# Shaping a minibinder against an N-acetyltransferase domain

Our target was an N-acetyltransferase domain-containing protein, and the sequence we worked with may represent just one domain of it.

Here is the target: MIRKLDIKDLASCIKLFKQSVSMLCKNDYTKEQIHAWTNIDQKAWEEKFQKQLGFVYEEKDKIISFISINLKEKTLDLCFTYVNFAYQGYGKALLEFALKNYPYNEIYTFASLSAKNFFLKAGFKIIKENIAIRDQQELKNFLMKKEIN

Here is the starting design, a helical minibinder of 94 residues: GPTLQELIDEYVDAIFEIDEEAAERALDALLEQAEREIEEDGVDPRKVLRALSQRMLDKEEERDGDGDEDDIEDILLRYQDRLIDFFRRFIDDQ

Predicted starting complex, target first:
């Protein structure tokens, strides 16, 4: 079942995010880069969940995947699937649902090395390479764009 | 020999019983059998993943208490890397 993201989901989504990054991105980023990426600012995430357009895929009261879109920036900010459910189409289904509820004709994302192919298959195109800096670590990613018909 | 679903059941049961030796043995057999069925019989690797994930959800729902939750998660994550590496070979990589 897909439902609206709620602030009460914050703790579960943070845990899901940390596990997903640590286990699914370790072939593309160093341990230090992953630590820097997952050392999140909880207050910043509270603001995301309060302000952004978000959805969760939930089964048997377990959050399987979540997505969050910054409408002001036209940017897909967060899209993560619980590690035990990776590669089963949950992320794709949630993205498709979220974009049906998205009111603009274009959307951007900063895709990790690990997520690049997921977004390419979803119809995003690479605009440029980008480097995010977190806790003195440089994390290469890609600015990508999708036109929505 | 056992079916793939029986091996999945054994693996998941061992995880929830916090039996690392049984879990490792079951996982070894599970991955060997899954590889044969995917490569030789053309079984969809996503079907195998869904069976594993569904068994995990069902087992978690059957547990009425919370006593060993952290220990179960620790042993699960110990073997999750092998599952991810295995299925990454067959899904979304060509």
């Amino acid at each position: 079942m897909i439902r609206k993201l709620d602030i009460k989901d914050l703790a579960s989504c943070i845990k899901l995010f940390k596990q997903s990054v640590s286990m699914l991105c370790k072939n593309d980023y160093t341990k230090e880069q992953i630590h820097a990426w997952t050392n999140i600012d909880q207050k910043a995430w509270e603001e995301k969940f309060q302000k952004q357009l978000g959805f969760v895929y939930e089964e048997k009261d377990k959050i399987i995947s979540f997505i969050s879109i910054n409408l002001k920036e036209k940017t897909l900010d967060l899209c993560f699937t619980y590690v035990n459910f990776a590669y089963q189409g949950y992320g794709k289904a949630l993205l498709e649902f979220a974009l049906k509820n998205y009111p603009y004709n274009e959307i951007y994302t900063f895709a990790s090395l690990s997520a690049k192919n997921f977004f390419l298959k979803a119809g995003f195109k690479i605009i440029k390479e980008n480097i995010a800096i977190r806790d003195q670590q440089e994390l290469k990613n890609f600015l990508m764009k999708k036109e929505i018909n | 020999g056992p079916t793939l679903q029986e091996l999945i059941d054994e693996y998941v049961d061992a995880i929830f019983e916090i039996d690392e030796e049984a879990a490792e043995r079951a996982l070894d057999a599970l991955l060997e059998q899954a590889e044969r069925e995917i490569e030789e019989d053309g079984v969809d690797p996503r079907k195998v993943l869904r069976a594993l994930s569904q068994r995990m959800l069902d087992k978690e729902e059957e547990r009425d208490g919370d006593g060993d939750e952290d220990d179960i998660e620790d042993i699960l994550l110990r073997y999750q890397d092998r599952l991810i590496d295995f299925f990454r070979r067959f899904i979304d990589d060509q």

Let us begin with the site. It included a target loop running from Y82 to Q88, rich in aromatic and amide side chains, and the target's helical residues Q19, M23 and L24. The target also presented several lysines, among them K26, K60, K62 and K121. The binder faced this surface with helices 3 and 4 and its terminal loop.

All the structures and binding effects I will describe were computed, and none was measured. Each round altered the best design so far, which I will call the incumbent, and was judged against it.

## 1. R50Q

We start on binder helix 3, where R50 only grazed the target's Q88. R50Q yielded a binder predicted to be equivalent to the incumbent. The glutamine grazed Q88 too, so the arginine's charge was probably contributing little. The starting design stayed.

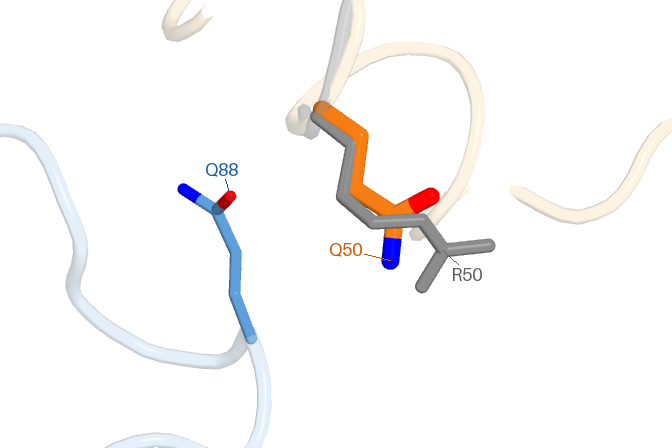
R50Q is shown near target Q88, with the old side chain gray, the new one orange and the target residue blue. Only one of the repeated predictions is pictured each time, with dashes for its possible hydrogen bonds; the text goes by what most predictions agree on, which may be fewer bonds.

## 2. S53A and D92E

Binder S53, on helix 3, lay against target F85 and hydrogen-bonded to Q88 and the backbone of N84. Binder D92, in the terminal loop, formed a salt bridge with target K121. Together, S53A and D92E weakened predicted binding and were dropped. The variant could not be placed reliably on the target. Losing the serine hydroxyl is a plausible cause, but the longer acid could share the blame.

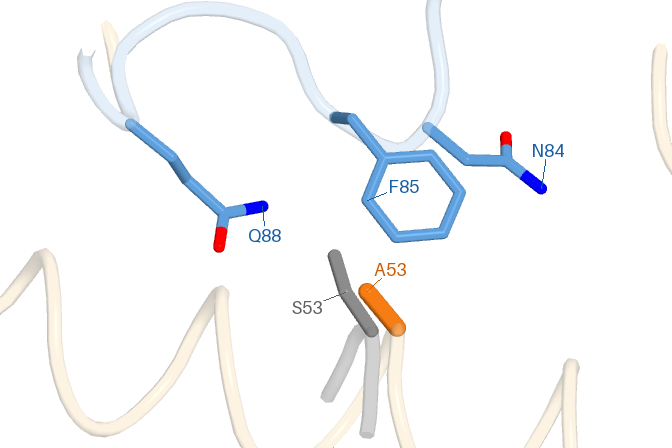
S53A is shown with target N84, F85 and Q88.

## 3. E32R and Q80A

Binder E32, on helix 2, had no lasting contact with the target. Binder Q80, on helix 4, rested against target M23, V83 and N84, hydrogen-bonding to the last. The affinity of the E32R and Q80A variant was estimated to be close to the incumbent's, and neither change was kept. The arginine found no partner, and the alanine only brushed M23 and N84, suggesting that the glutamine's contacts were dispensable.

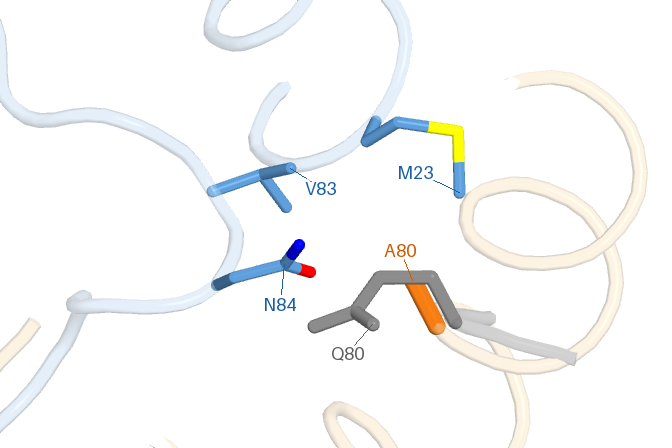
Q80A is shown with target M23, V83 and N84.

## 4. S53N

This round put an amide in place of the binder serine that met target N84, F85 and Q88. With S53N in place, predicted binding fell, and the serine stayed. No dependable arrangement of the complex emerged. Asparagine can also form hydrogen bonds, so I would infer that the size and geometry of the hydroxyl mattered.

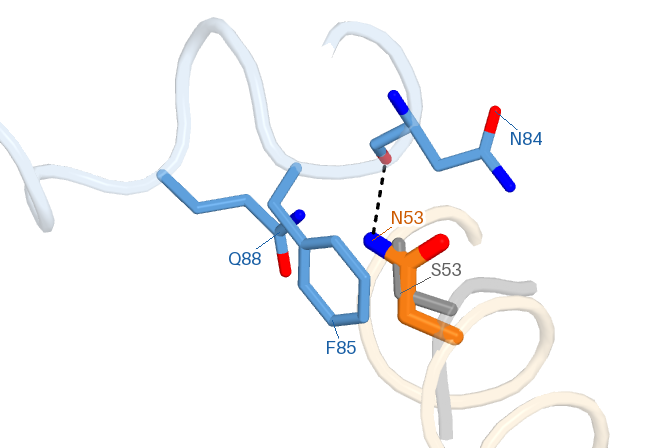
S53N is shown with target N84, F85 and Q88.

## 5. I91L

In the binder's terminal loop, I91 leaned on target Y87. The prediction was that if I91L were applied, binding would stay flat. Leucine still reached the ring, and although some contacts elsewhere disappeared, one aliphatic side chain apparently served about as well as the other. The incumbent remained.

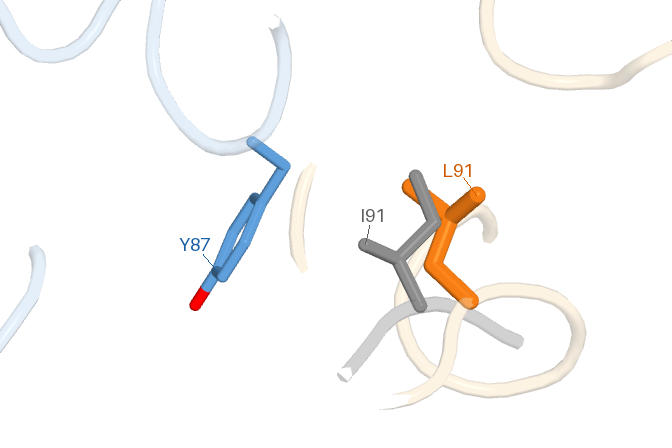
I91L is shown beside target Y87.

## 6. L57Y and E61D

On helix 3, binder L57 sat against target K62 and F85, while binder E61 formed a salt bridge with target K60. Computed affinity following L57Y and E61D turned out far lower, and the pair was discarded. There was no trustworthy bound structure to inspect. The tyrosine may have been too bulky or the aspartate too short, and this round could not separate the two.

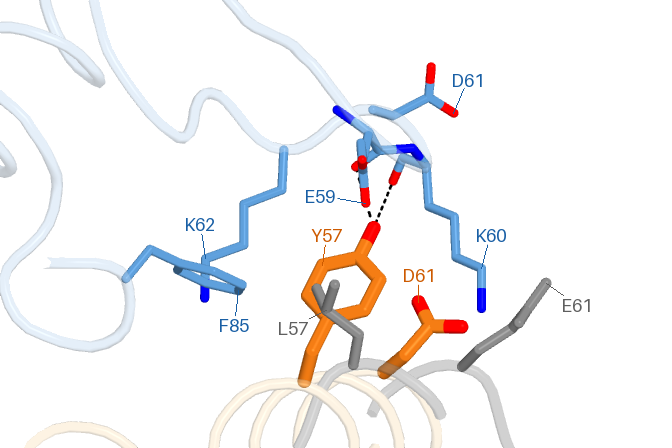
L57Y and E61D are shown with target E59, K60, K62 and F85.

## 7. L77W

Binder L77, on helix 4, made only glancing contact with target Q19 and M23. L77W yielded what was predicted to be a looser binder, so leucine stayed. The variant had no convincing placement on the target. A light contact need not mean spare room, and the large indole may simply not have fitted.

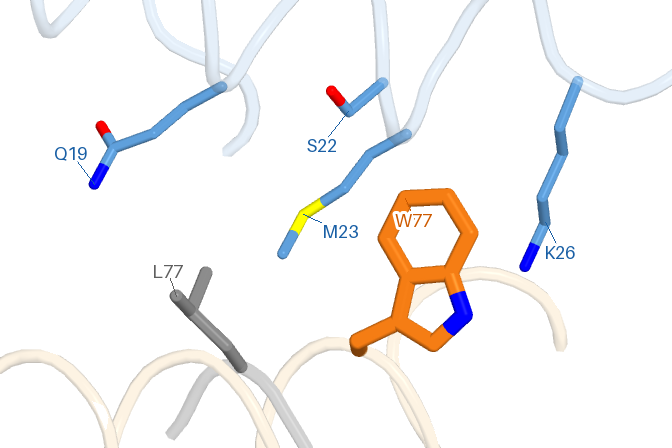
L77W is shown with target Q19, S22, M23 and K26.

## 8. M56E and E60R

Both changes lay on binder helix 3, where M56 had no persistent target contact and E60 just reached target K62. M56E with E60R improved predicted binding, and this variant became the incumbent.

The new E56 lay against target Y82 and hydrogen-bonded to both Y82 and N84. Binder R60 rested against target K62 despite their like charges, and binder E73 switched its salt bridge from target K15 to K62. The new hydrogen bonds are an appealing explanation, but neither change was tested alone.

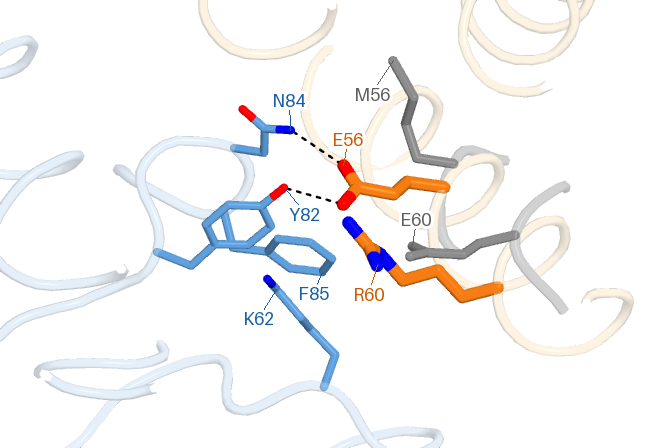
M56E and E60R are shown with target K62, Y82, N84 and F85.

## 9. E61L

Binder E61 lay along target K60 and paired with its charge. The E61L variant's affinity was estimated to be far lower than the incumbent's, and it was set aside. Its position on the target was uncertain. Leucine can touch a lysine's hydrocarbon stem but cannot form a salt bridge, which suggests that the negative charge mattered here.

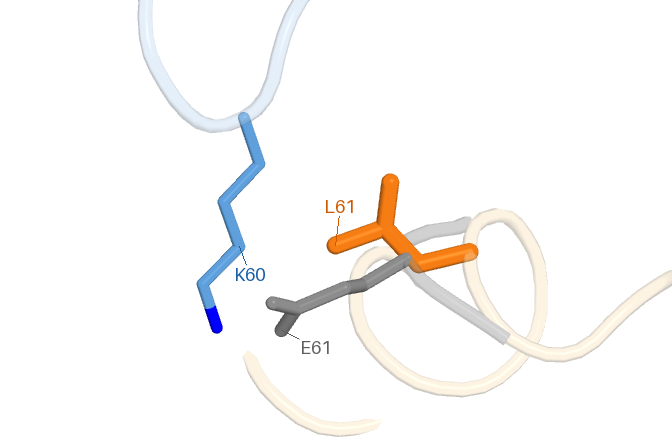
E61L is shown beside target K60.

## 10. L49H and E73Q

Binder L49, on helix 3, nestled against target Y87 and Q88, and binder E73, on helix 4, paired with target K62. With L49H and E73Q in place, modelled binding fell, so the incumbent stood.

The histidine hydrogen-bonded to the backbone of target A86, and the glutamine to target Y82, while binder I91 lost touch with target Y87. The new hydrogen bonds apparently did not repay the lost packing and salt bridge.

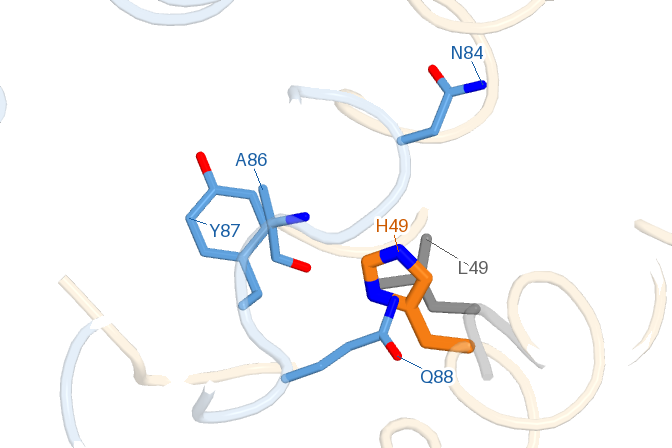
L49H is shown with target N84, A86, Y87 and Q88.

## 11. L77K

In this incumbent, binder L77 rested against target Q19 and M23. If L77K were applied, binding was expected to stay flat. The lysine made no stable target contact, and binder Q80 lost its contact with target M23, so the leucine's packing was probably worth little. The change was not carried forward.

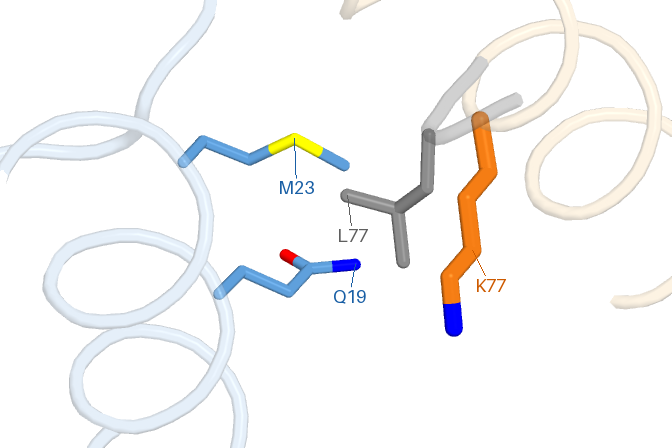
L77K is shown with target Q19 and M23.

## 12. Q80Y

Binder Q80 still touched target M23, V83 and N84, with a hydrogen bond to N84. Predicted affinity following Q80Y turned out lower, and glutamine stayed. The tyrosine touched the same residues and hydrogen-bonded to the backbone of V83, but binder D85 lost a salt bridge to target K26. Perhaps accommodating the ring disturbed the seating of helix 4.

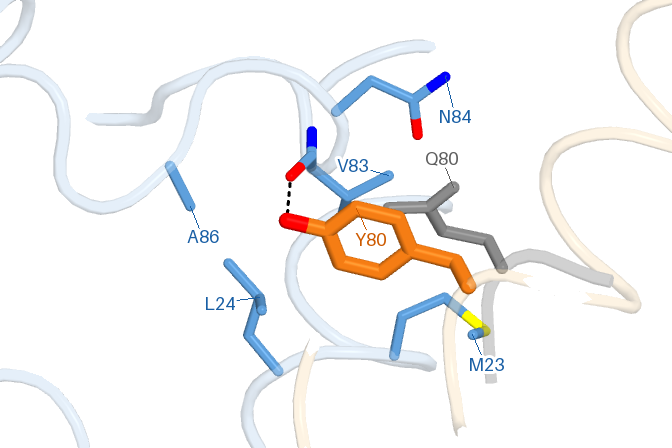
Q80Y is shown with target M23, L24, V83, N84 and A86.

## 13. L77V and I91F

Here binder L77 lay against target Q19 and M23, and binder I91 against target Y87. L77V and I91F together yielded a binder predicted to be far tighter, and it became the incumbent.

Valine kept contact with M23, and phenylalanine with Y87. Binder R50 settled against target Q88, and binder D92 gained a backbone hydrogen bond to target N117. Binder R88 traded its hydrogen bonds with target L24 and Y87 for one to the M23 backbone. A smaller side chain on the helix and an aromatic pairing in the loop may both have helped, but the credit belongs to the pair.

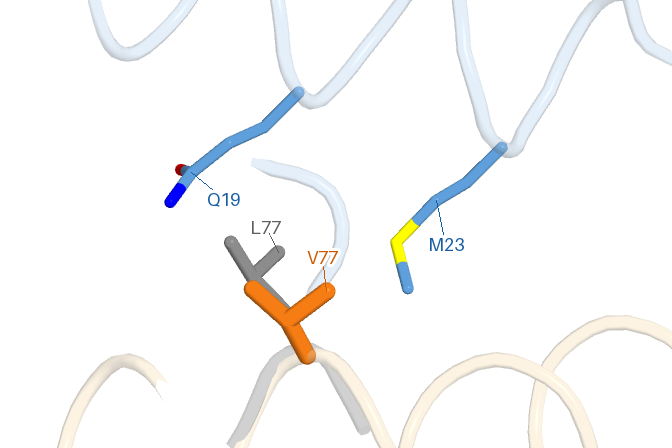
L77V is shown with target Q19 and M23.

## 14. L57V

Binder L57 now spanned target E59, K60 and F85. L57V greatly weakened predicted binding and was rejected. Valine retained only the contact with F85. It seems that the shorter side chain could not bridge this patch, and its branching near the backbone may also have suited helix 3 less well.

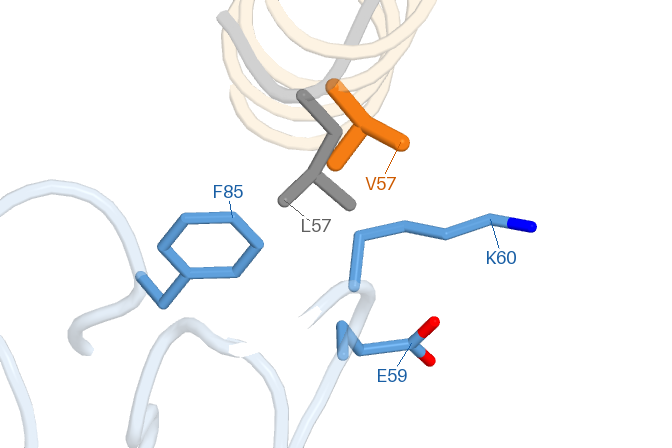
L57V is shown with target E59, K60 and F85.

## 15. E61D

This change shortened binder E61, the salt-bridge partner of target K60. The E61D variant's affinity was estimated to be close to that of the incumbent, which stayed. Aspartate preserved both the packing and the salt bridge, so charge seemed to matter more than length. That points toward L57Y as the trouble in round 6, although the surrounding design had since changed.

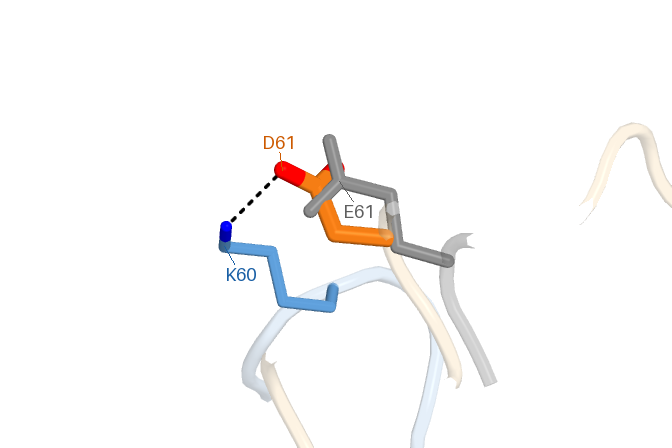
E61D is shown beside target K60.

## 16. L49F

We return to binder L49, lying against target Y87 and Q88. With L49F in place, computed binding fell, and leucine was retained. The phenylalanine met target N84 instead. Binder V77 lost target M23, and binder D92 lost target N117 and K121, suggesting that the larger ring shifted the binder on the site.

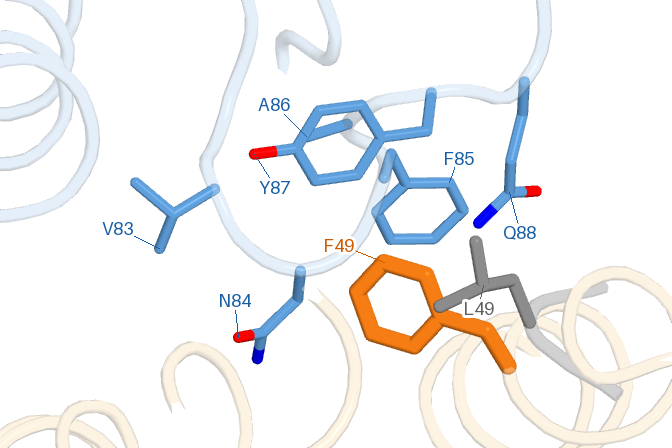
L49F is shown with the target loop from V83 to Q88.

## 17. D81T and D92E

Binder D81, on helix 4, formed a salt bridge with target K26, while binder D92 engaged target N117 and K121. The prediction was that if D81T and D92E were applied, binding would go down, and neither was kept.

Threonine touched target M23, the glutamate held no steady contact, and binder D85 also lost its bridge to K26. Lost charge pairing is the likely reason, though I cannot divide the cost between the changes.

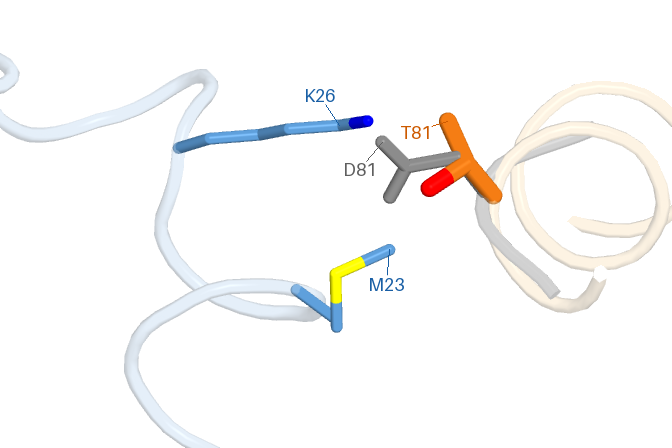
D81T is shown with target M23 and K26.

## 18. Q80A

Binder Q80 now lay against target M23, V83 and N84, hydrogen-bonding to N84 and the backbone of V83. Predicted affinity following Q80A turned out higher, and the variant became the incumbent.

Alanine merely skimmed V83 and N84, so the contacts do not explain the gain. It may have favored the helix or eased crowding. The same change brought no predicted benefit in round 3, but there it came with E32R and in an earlier design.

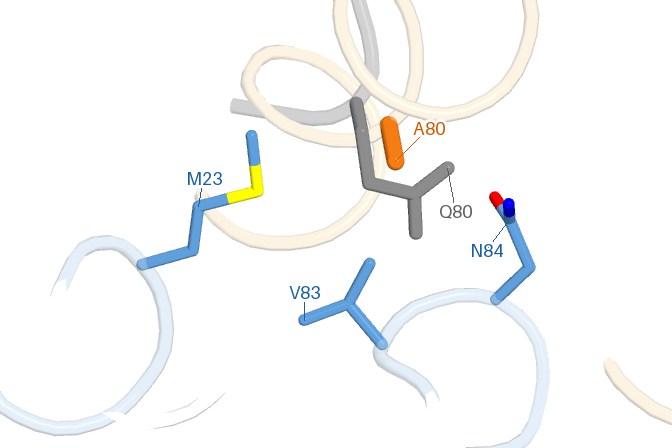
Q80A is shown with target M23, V83 and N84.

## What this target wants

The best design overall came from round 18. It carried M56E, E60R, L77V, Q80A and I91F, and was predicted to bind far better than the start, with a confidently modelled interface.

Here is its sequence: GPTLQELIDEYVDAIFEIDEEAAERALDALLEQAEREIEEDGVDPRKVLRALSQRELDKREERDGDGDEDDIEDILVRYADRLIDFFRRFFDDQ

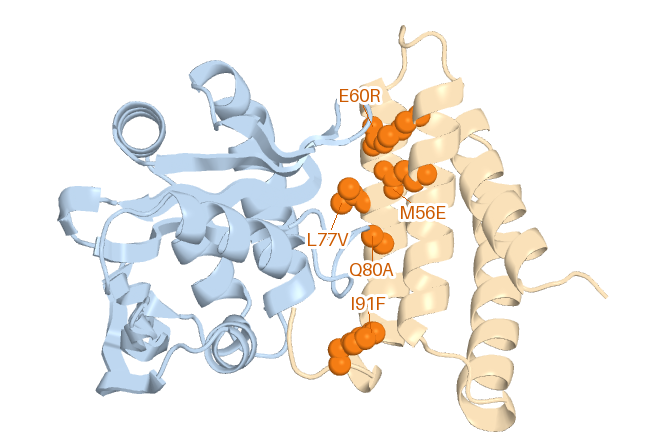
The whole final complex is shown with the target pale blue, the binder pale orange and the side chains that differ from the start as orange spheres.

So what should we take away? On binder helix 3, the predictions favored leucine at 49 against target Y87 and Q88, a small hydroxyl at 53 beside target F85 and Q88, and leucine at 57 reaching target E59 and F85. They favored an acid of either length at 61 for target K60. Glutamate at 56, facing target Y82, and arginine at 60 were favored as a pair.

On binder helix 4 and the terminal loop, they favored alanine at 80 in the later design, and valine at 77 near target M23 together with phenylalanine at 91 against target Y87. The binder's acids at 73, 81 and 92, facing target K62, K26 and K121, seemed worth keeping, though that evidence came only from paired changes.

The predictions argued against aromatic bulk at binder positions 49, 77, 80 and probably 57, and against shortening L57, replacing S53 or removing the charge at 61. Overall, they favored closely fitted side chains along the helices, with acids placed to meet the target's lysines.